The site on this Jeongeupia protein, which contains a lysozyme inhibitor LprI-like N-terminal domain, poses a problem of mixed chemistry. A binder must cover phenylalanines and aliphatic side chains while accommodating an aspartate, an arginine and several serines around them. Everything said here about structures and binding comes from computed predictions, not measurements.

Target sequence: MRSALLSLLLIAGLVHAEPSPPAISECDQRSSNRAELSQCLGQLETGAVRDRLNAEAAARAAMRRLEQTTPASQALSTFETDVAAYAAYRSAHCAWAGASFFGGSIAAVAMQTCRIDMDRRRADELSRFYMN

Starting 64-residue minibinder: MSDDDEEFRRLAARVTRAVDRGEPVSEEALRALLRHYRGMDGPGAELIAAQIRIMLRDRGWDAD

Backbone model:
Amino acid sequence: MRSALLSLLLIAGLVHAEPSPPAISECDQRSSNRAELSQCLGQLETGAVRDRLNAEAAARAAMRRLEQTTPASQALSTFETDVAAYAAYRSAHCAWAGASFFGGSIAAVAMQTCRIDMDRRRADELSRFYMN
Amino acid sequence: MSDDDEEFRRLAARVTRAVDRGEPVSEEALRALLRHYRGMDGPGAELIAAQIRIMLRDRGWDAD
């Protein structure tokens, strides 16, 4: 059982690599009205931002360690450039995603769900590549 | 874009505006929009359909 658990954890990591469901789908299932939808999306957004910032902090620490322990010299600075570029792209892309709809509350929800889905994907990507 | 798709897009815009203003909206119009966007592929159609379902539920109407 202990050896099987260790083997399952390695295999489960590969099996559980699927992306999170779309934020709008998750909140649609849990919401009976516009107020509940807004609350659900706000909660998901707070969590997604926190998860992205935590993953960025961990990756930043890993880049500092790499430069301290090897001849690597641009790991941290290129990472900070990547962080800034992601933020700029996310802002522009989600603004366009919202603008592609009919305006009003539908467009605002489209923009918000775009931000949630992007930040969840970003956090997952960073956690897989730059944790060590 | 087909003439039907453009017509439904215009209807969706009118309904969304009415909802945002707190004006009455037709149950028939909401159900027609839901049938149209539920049948379409893609994340944009899914987002619209989900929001139409919320509009139906908000009014006490079945969203299925």
């Amino acid at each position: 059982m202990r050896s099987a658990l260790l083997s399952l954890l390695l295999i489960a990591g590969l099996v559980h690599a699927e992306p999170s469901p779309p934020a709008i789908s998750e909140c649609d299932q849990r919401s009976s009205n516009r107020a509940e939808l807004s609350q659900c999306l706000g909660q998901l957004e707070t969590g997604a931002v926190r998860d992205r910032l935590n993953a960025e902090a961990a990756a930043r620490a890993a880049m500092r360690r790499l430069e301290q322990t090897t001849p690597a010299s641009q790991a941290l600075s290129t990472f900070e450039t990547d962080v800034a570029a992601y933020a700029a792209y996310r802002s522009a892309h989600c603004a366009w995603a919202g603008a592609s709809f009919f305006g009003g509350s539908i467009a605002a929800v489209a923009m918000q769900t775009c931000r949630i889905d992007m930040d969840r994907r970003r956090a997952d990507e960073l956690s897989r590549f730059y944790m060590n | 874009m087909s003439d039907d798709d453009e017509e439904f897009r215009r209807l969706a815009a009118r309904v969304t505006r009415a909802v945002d203003r707190g004006e009455p909206v037709s149950e028939e119009a909401l159900r027609a929009l839901l049938r149209h966007y539920r049948g379409m592929d893609g994340p944009g159609a899914e987002l619209i359909a989900a929001q139409i379902r919320i509009m139906l539920r908000d009014r006490g109407w079945d969203a299925d």

Binder helix 1 lies against target Phe102, Ile106 and Arg34. Helix 3 covers target Ile24 and Phe101 and runs past Asp28 to the loop at Ser31 to Asn33. All swaps are in the binder, and each mutant is built on and compared with the current lead, initially the starting design.

Val19Asp replaces a valine that rests against target Arg34 and hydrogen-bonds to it through the backbone. The mutant is a better predicted binder and becomes the current lead. Asp19 forms a salt bridge with Arg34, suggesting that a complementary charge suits this arginine better than a nonpolar contact.

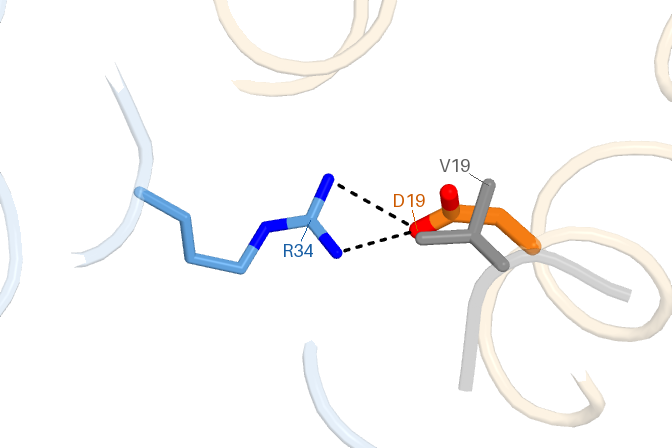
Val19Asp beside target Arg34, with the old side chain gray, the new one orange and the target blue. Dashes in these pictures mark polar contacts in a single prediction; the text counts only contacts that most of the models share.

Ile54Leu alters a helix 3 residue touching target Asn33, Arg34 and Leu37. Predicted binding is weaker, so Ile54 stays. Leucine keeps the first two contacts but misses Leu37. Since the side chains are similarly hydrophobic, the position of the branch probably matters.

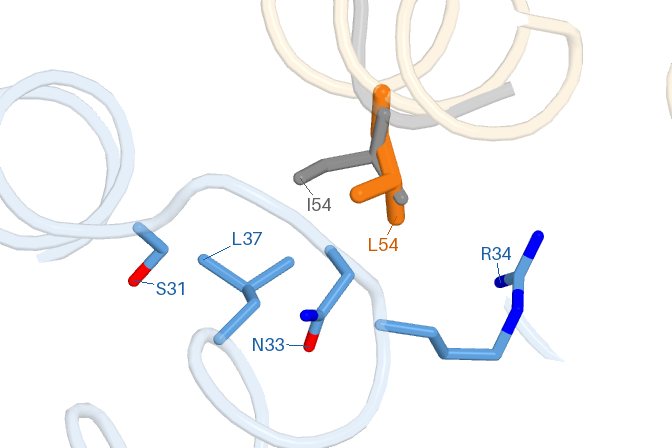
Ile54Leu with target Ser31, Asn33, Arg34 and Leu37.

In Gly44Arg + Arg57Lys + Asp58Glu, the original glycine grazes target Phe101, the arginine engages Asp28, Ser31 and Ser32, and the aspartate pairs with Arg34. The combination is predicted to improve binding, and all three swaps are carried forward. Arg44 hydrogen-bonds to target Ser100 and lies on Phe101, Lys57 preserves its predecessor's contacts, and Glu58 keeps the salt bridge while adding a backbone hydrogen bond to Ser32. The credit cannot be assigned to any one swap.

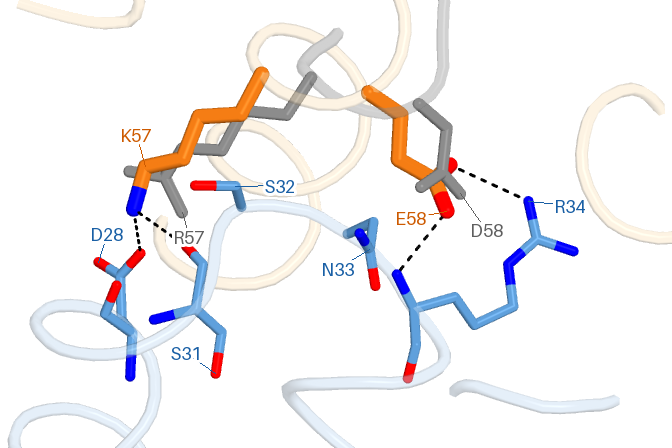
Arg57Lys + Asp58Glu with target Asp28 and Ser31 to Arg34.

Arg9Ala + Asp19Thr + Ala50Leu changes residues that meet target Phe102, Arg34, and the Ile24 and Asp28 pair, respectively. This is a much poorer predicted binder. Thr19 gives up the salt bridge, while Leu50 extends to target Ser25, which loses its hydrogen bond to binder Glu46. Lost charge pairing and crowding are both plausible causes.

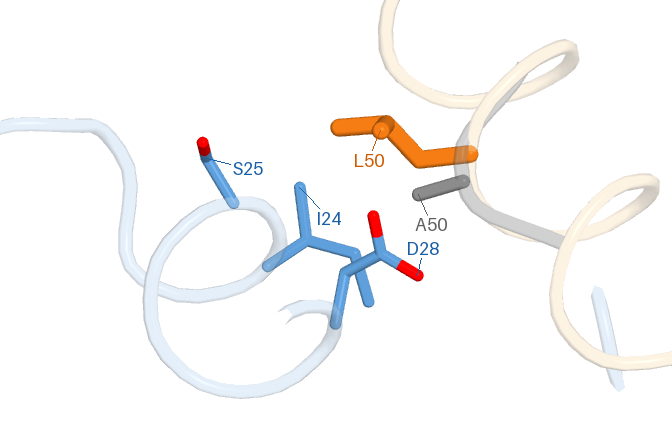
Ala50Leu with target Ile24, Ser25 and Asp28.

Arg9Met exchanges a side chain lying on target Phe102. Predicted binding is about the same, and Arg9 stays. Methionine touches the same ring, so that contact apparently needs no charge.

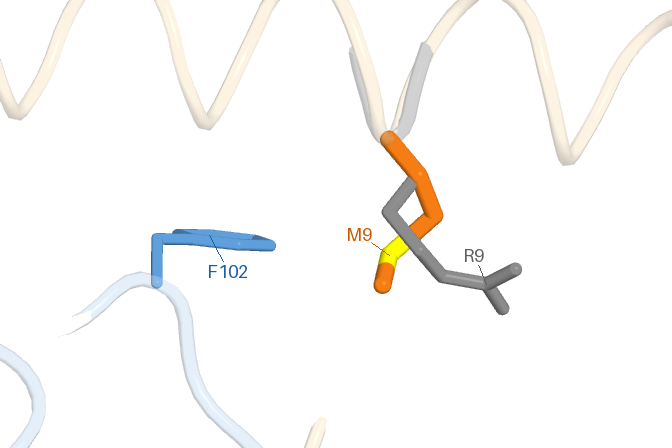
Arg9Met beside target Phe102.

Ala12Phe + Asp20Gln + Gln51Val involves an alanine against target Phe102, an aspartate hydrogen-bonded to the side chain and backbone of Ser105, and a glutamine on Ile106 and Val109. Together the swaps are predicted to impair binding. Although Phe12 reaches target Ile106, Gln20 trades the Ser105 bonds for contact with Gly104, and Val51 misses Val109. The lost hydrogen bonds may contribute.

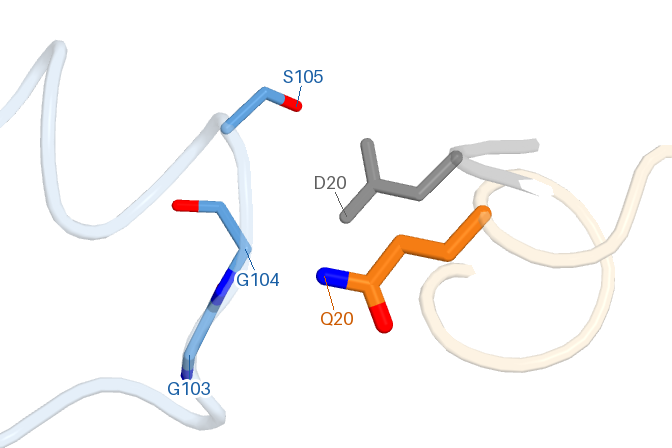
Asp20Gln with target Gly103, Gly104 and Ser105.

Arg44Phe + Leu47Tyr + Lys57Asn replaces the partners of target Ser100 and Asp28, along with a leucine nestled among Ile24, Phe101, Ile106, Val109, Ala110 and Thr113. Predicted binding is far weaker. Phe44 cannot hydrogen-bond to target Ser100, Tyr47 loses Ile106 and Val109, and Asn57 bonds to the Ser32 backbone but leaves Asp28. A poorly fitting tyrosine or the missing salt bridge could be responsible.

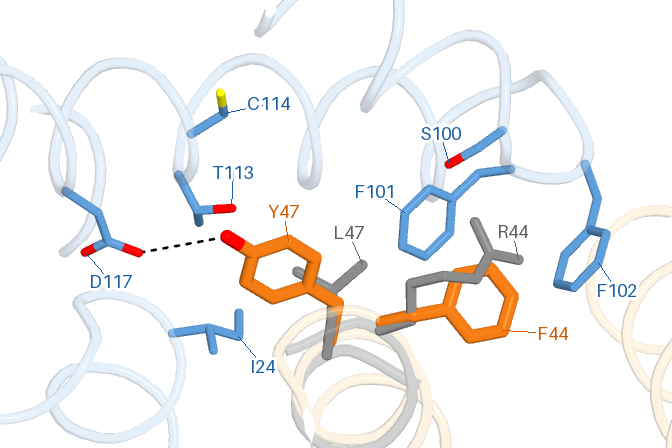
Arg44Phe + Leu47Tyr amid target residues including Ile24, Ser100, Phe101, Phe102 and Thr113.

Asp19Asn + Glu58Arg changes both acids that pair with target Arg34. The result is a far poorer predicted binder. Asn19 only brushes that arginine, and Arg58 retains just the backbone bond to target Ser32. Removing two negative charges and adding a positive one probably makes this region inhospitable to Arg34.

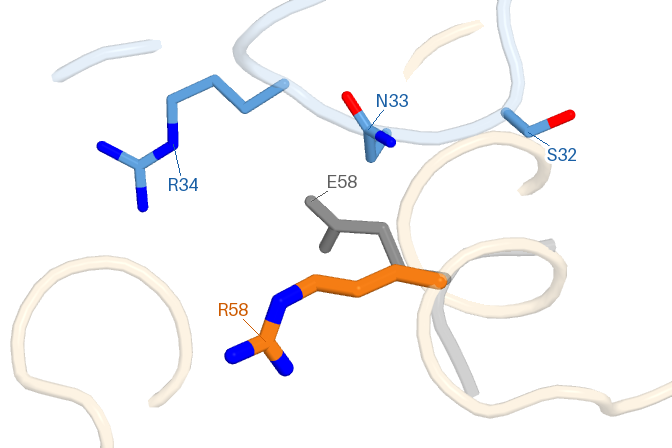
Glu58Arg with target Ser32, Asn33 and Arg34.

Glu46Gly + Leu47Phe + Ala50Lys alters a glutamate touching target Pro22 and bonded to Ser25, the leucine in the hydrophobic patch, and the alanine against Ile24 and Asp28. It is predicted to impair binding greatly. Gly46 makes no lasting contact, Phe47 loses target Ile106 and Thr113, and Lys50 spreads onto Ser25. Binder Gln51, Arg53 and Ile54 also shed contacts, suggesting that helix 3 sits less snugly.

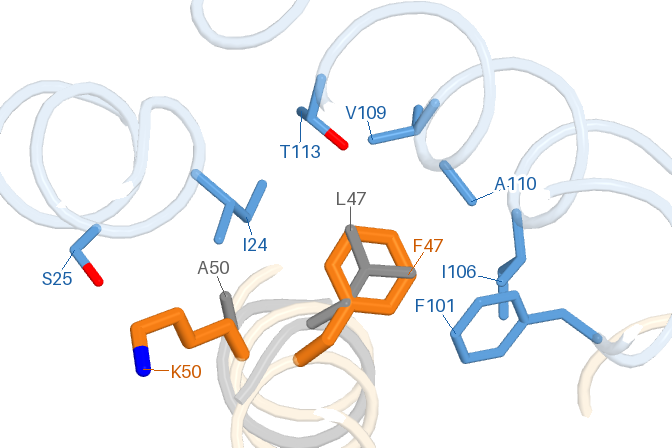
Leu47Phe + Ala50Lys with target residues including Ile24, Ser25, Phe101 and Ile106.

Arg44Ala + Glu58Tyr replaces the arginine at target Ser100 and Phe101 and the glutamate spanning Ser32 to Arg34. Predicted binding becomes much weaker. Ala44 keeps only Phe101, while Tyr58 skims target Ser32 and Asn33 without the salt bridge or backbone bond. A bulky ring seems ill suited to this loop, though its effect is not isolated.

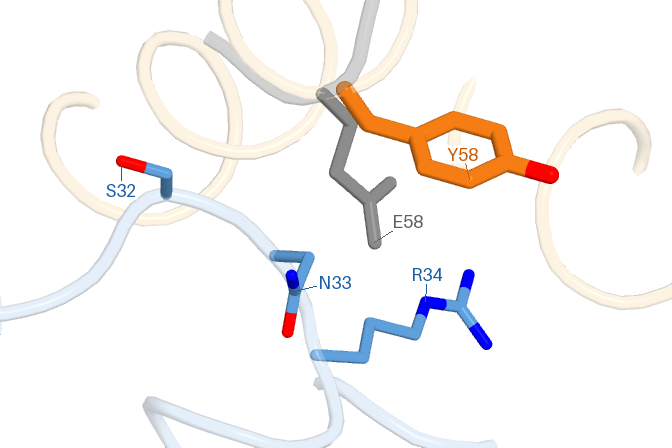
Glu58Tyr beside target Ser32, Asn33 and Arg34.

Asp20Thr + Glu46Asp + Ala50Thr changes the hydrogen-bond partners of target Ser105 and Ser25, plus the alanine facing Ile24 and Asp28. The mutant is a much poorer predicted binder. Thr50 gains a hydrogen bond to target Asp28, but Thr20 and Asp46 hardly reach their serines. The new bond apparently cannot offset those losses or the extra bulk at position 50.

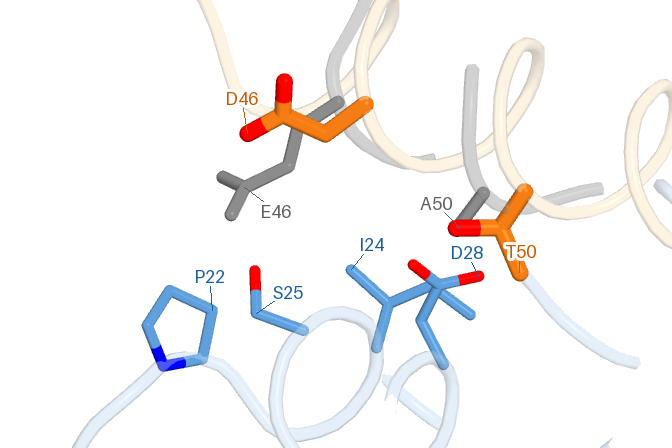
Glu46Asp + Ala50Thr with target Pro22, Ile24, Ser25 and Asp28.

In Arg9Lys + Asp20Asn + Ile48Val, the outgoing residues contact target Phe102, Ser105, and both Phe101 and Phe102, respectively. These swaps are predicted to impair binding severely. Val48 still touches both rings, but Lys9 nearly loses Phe102, and Asn20 no longer bonds to Ser105. Asparagine is about the size of aspartate, which hints that the carboxylate itself matters.

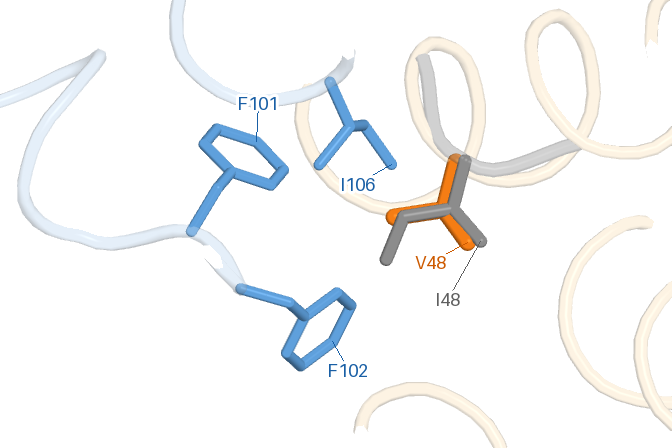
Ile48Val with target Phe101, Phe102 and Ile106.

Ile48Val + Gln51Ala shortens the isoleucine on the target's two phenylalanines and the glutamine on Ile106 and Val109. Predicted binding is essentially unchanged, and neither swap is kept. Val48 holds both rings, and Ala51 still meets Ile106. This tolerance points toward position 9 or 20 as the source of the previous loss.

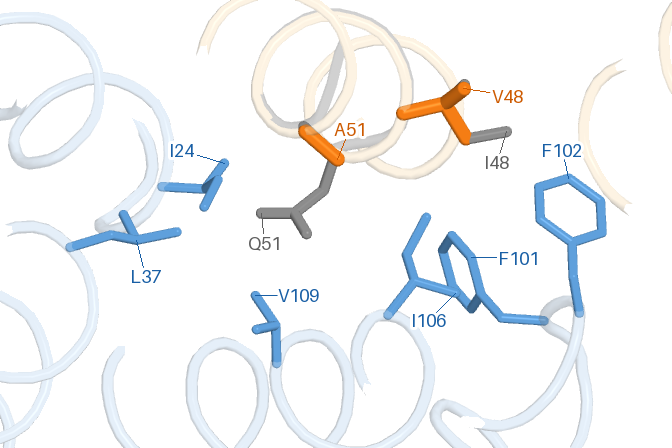
Ile48Val + Gln51Ala with target residues including Phe101, Phe102, Ile106 and Val109.

Ala12Met + Thr16Met + Glu58Trp enlarges residues that touch target Phe102, Ile106 and the Ser32 to Arg34 stretch. Predicted binding is far weaker. The methionines keep their predecessors' partners, but Trp58 loses target Arg34. Binder Ile54 also leaves target Leu37, as it does in the Arg58 and Tyr58 mutants, so bulk at 58 may disturb nearby packing.

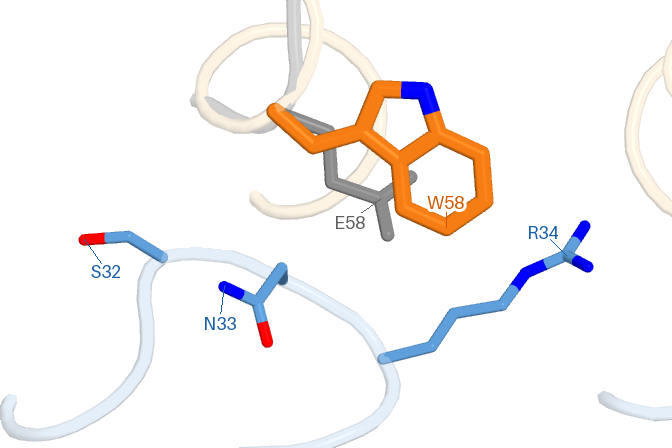
Glu58Trp with target Ser32, Asn33 and Arg34.

Ala13Leu + Arg44Glu + Glu58Gln changes an alanine on target Phe102, the arginine bonded to Ser100 and the glutamate paired with Arg34. It is a comparable predicted binder, so the current lead stands. Leu13 touches target Phe102, Glu44 keeps only Phe101, and Gln58 hydrogen-bonds to the Arg34 backbone while retaining the Ser32 bond. Unless the swaps offset each other, a neutral polar residue can serve at 58.

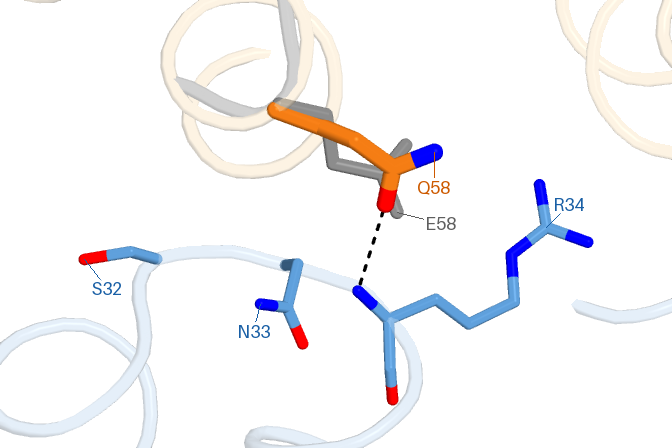
Glu58Gln beside target Ser32, Asn33 and Arg34.

Ala50Trp replaces the methyl group facing target Ile24 and Asp28. This single swap is predicted to impair binding greatly. Tryptophan adds contact with target Ser25, which loses its bond to binder Glu46. Space here appears tight, consistent with the leucine, lysine and threonine mutants.

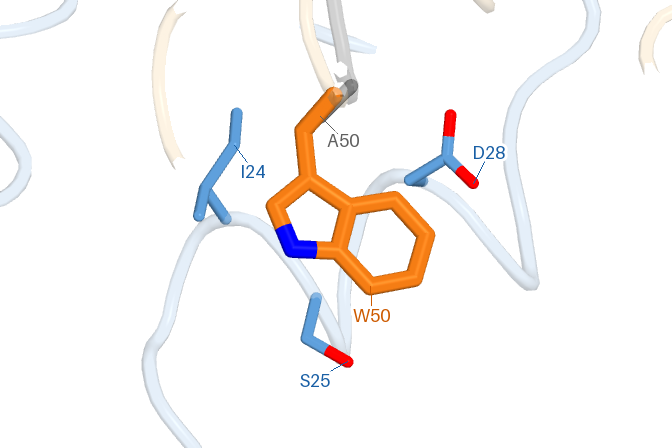
Ala50Trp with target Ile24, Ser25 and Asp28.

Ala13Met + Gln51Met alters the alanine on target Phe102 and the glutamine on Ile106 and Val109. Predicted binding is stronger, and both swaps enter the current lead. Met13 stays on Phe102, while Met51 adds target Arg34 and Leu37 to the earlier contacts, although binder Glu58 loses its salt bridge. A flexible nonpolar chain at 51 plausibly fills this patch better, but Met13 may also contribute.

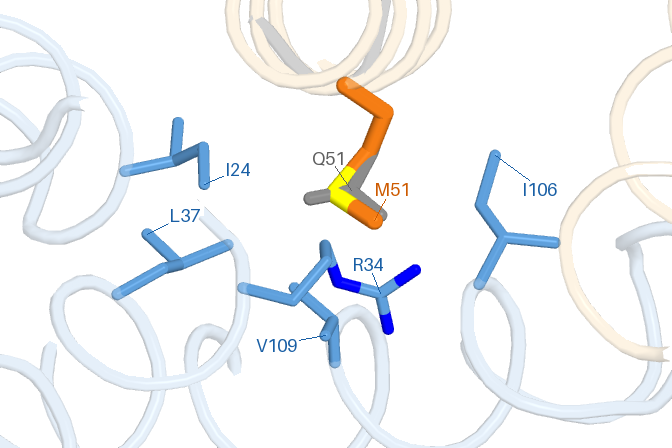
Gln51Met with target Ile24, Arg34, Leu37, Ile106 and Val109.

Arg44Ser shortens the residue that bonds to target Ser100 and leans on Phe101. Predicted binding holds about level, and Arg44 remains. Serine keeps only the Phe101 contact, implying that the Ser100 bonds add little.

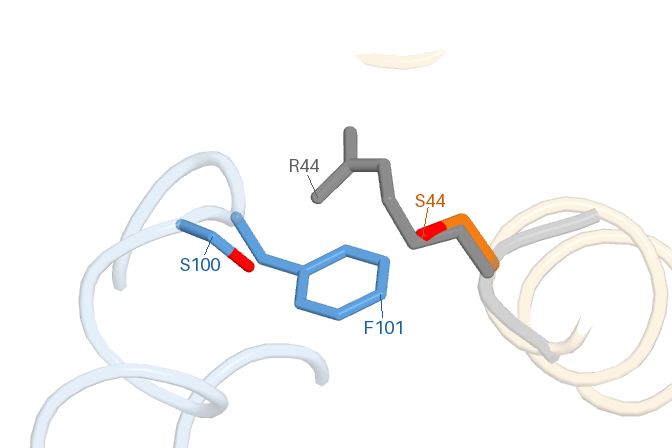
Arg44Ser beside target Ser100 and Phe101.

Met13Glu + Lys57Arg changes the methionine on target Phe102 and the lysine engaging Asp28, Ser31 and Ser32. The mutant is a similar predicted binder and is not adopted. Both new residues keep those contacts, suggesting that position 13 is permissive and that either basic residue suits 57.

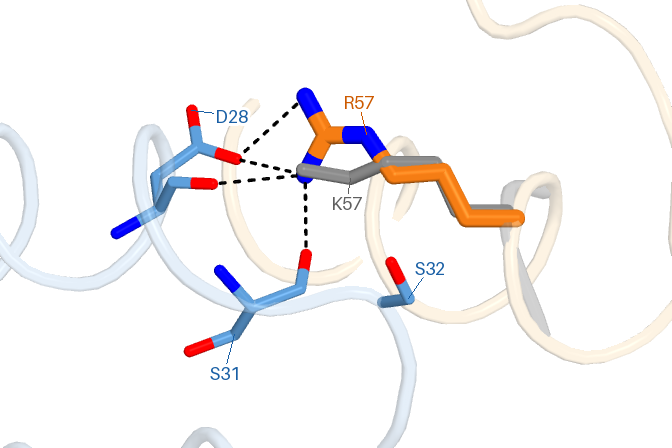
Lys57Arg with target Asp28, Ser31 and Ser32.

The best design overall carries Ala13Met + Val19Asp + Gly44Arg + Gln51Met + Arg57Lys + Asp58Glu. It is a far better predicted binder than the start, and its interface is modelled with confidence.

Final sequence: MSDDDEEFRRLAMRVTRADDRGEPVSEEALRALLRHYRGMDGPRAELIAAMIRIMLKERGWDAD

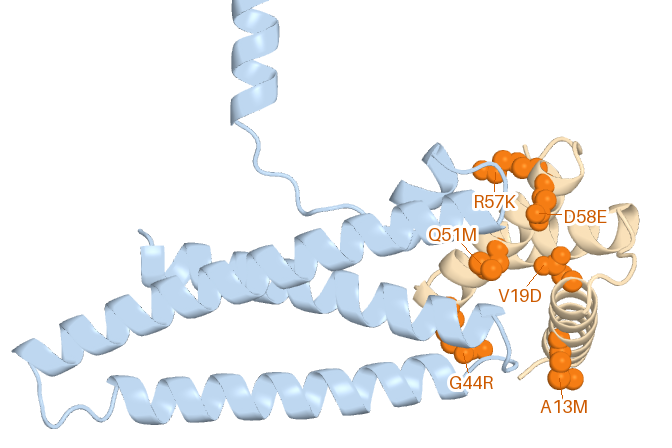
The final complex, with the target pale blue, the binder pale orange and side chains that differ from the start as orange spheres.

The predictions favor a closely fitted aliphatic center on binder helix 3: Leu47 against target Ile24 and Phe101, a small Ala50 against Ile24 and Asp28, Met51 reaching from Leu37 to Val109, and isoleucine over leucine at 54. Isoleucine or valine at 48 covers the phenylalanines.

Around that center, they favor matched polar partners: Asp19 for target Arg34, Asp20 for Ser105, Glu46 for Ser25, and lysine or arginine at 57, alongside the unvaried Arg53, for Asp28. Glutamate or glutamine fits at 58, while positions 9, 13 and 44 accept quite different side chains.

They disfavor enlarging Ala50, aromatic rings at 47, large aromatic or basic residues at 58, and giving up the serine hydrogen bonds at 20 and 46. The preferences at 19, 50 and 54 rest on single swaps, whereas the other preferences are inferred from combinations and are less certain.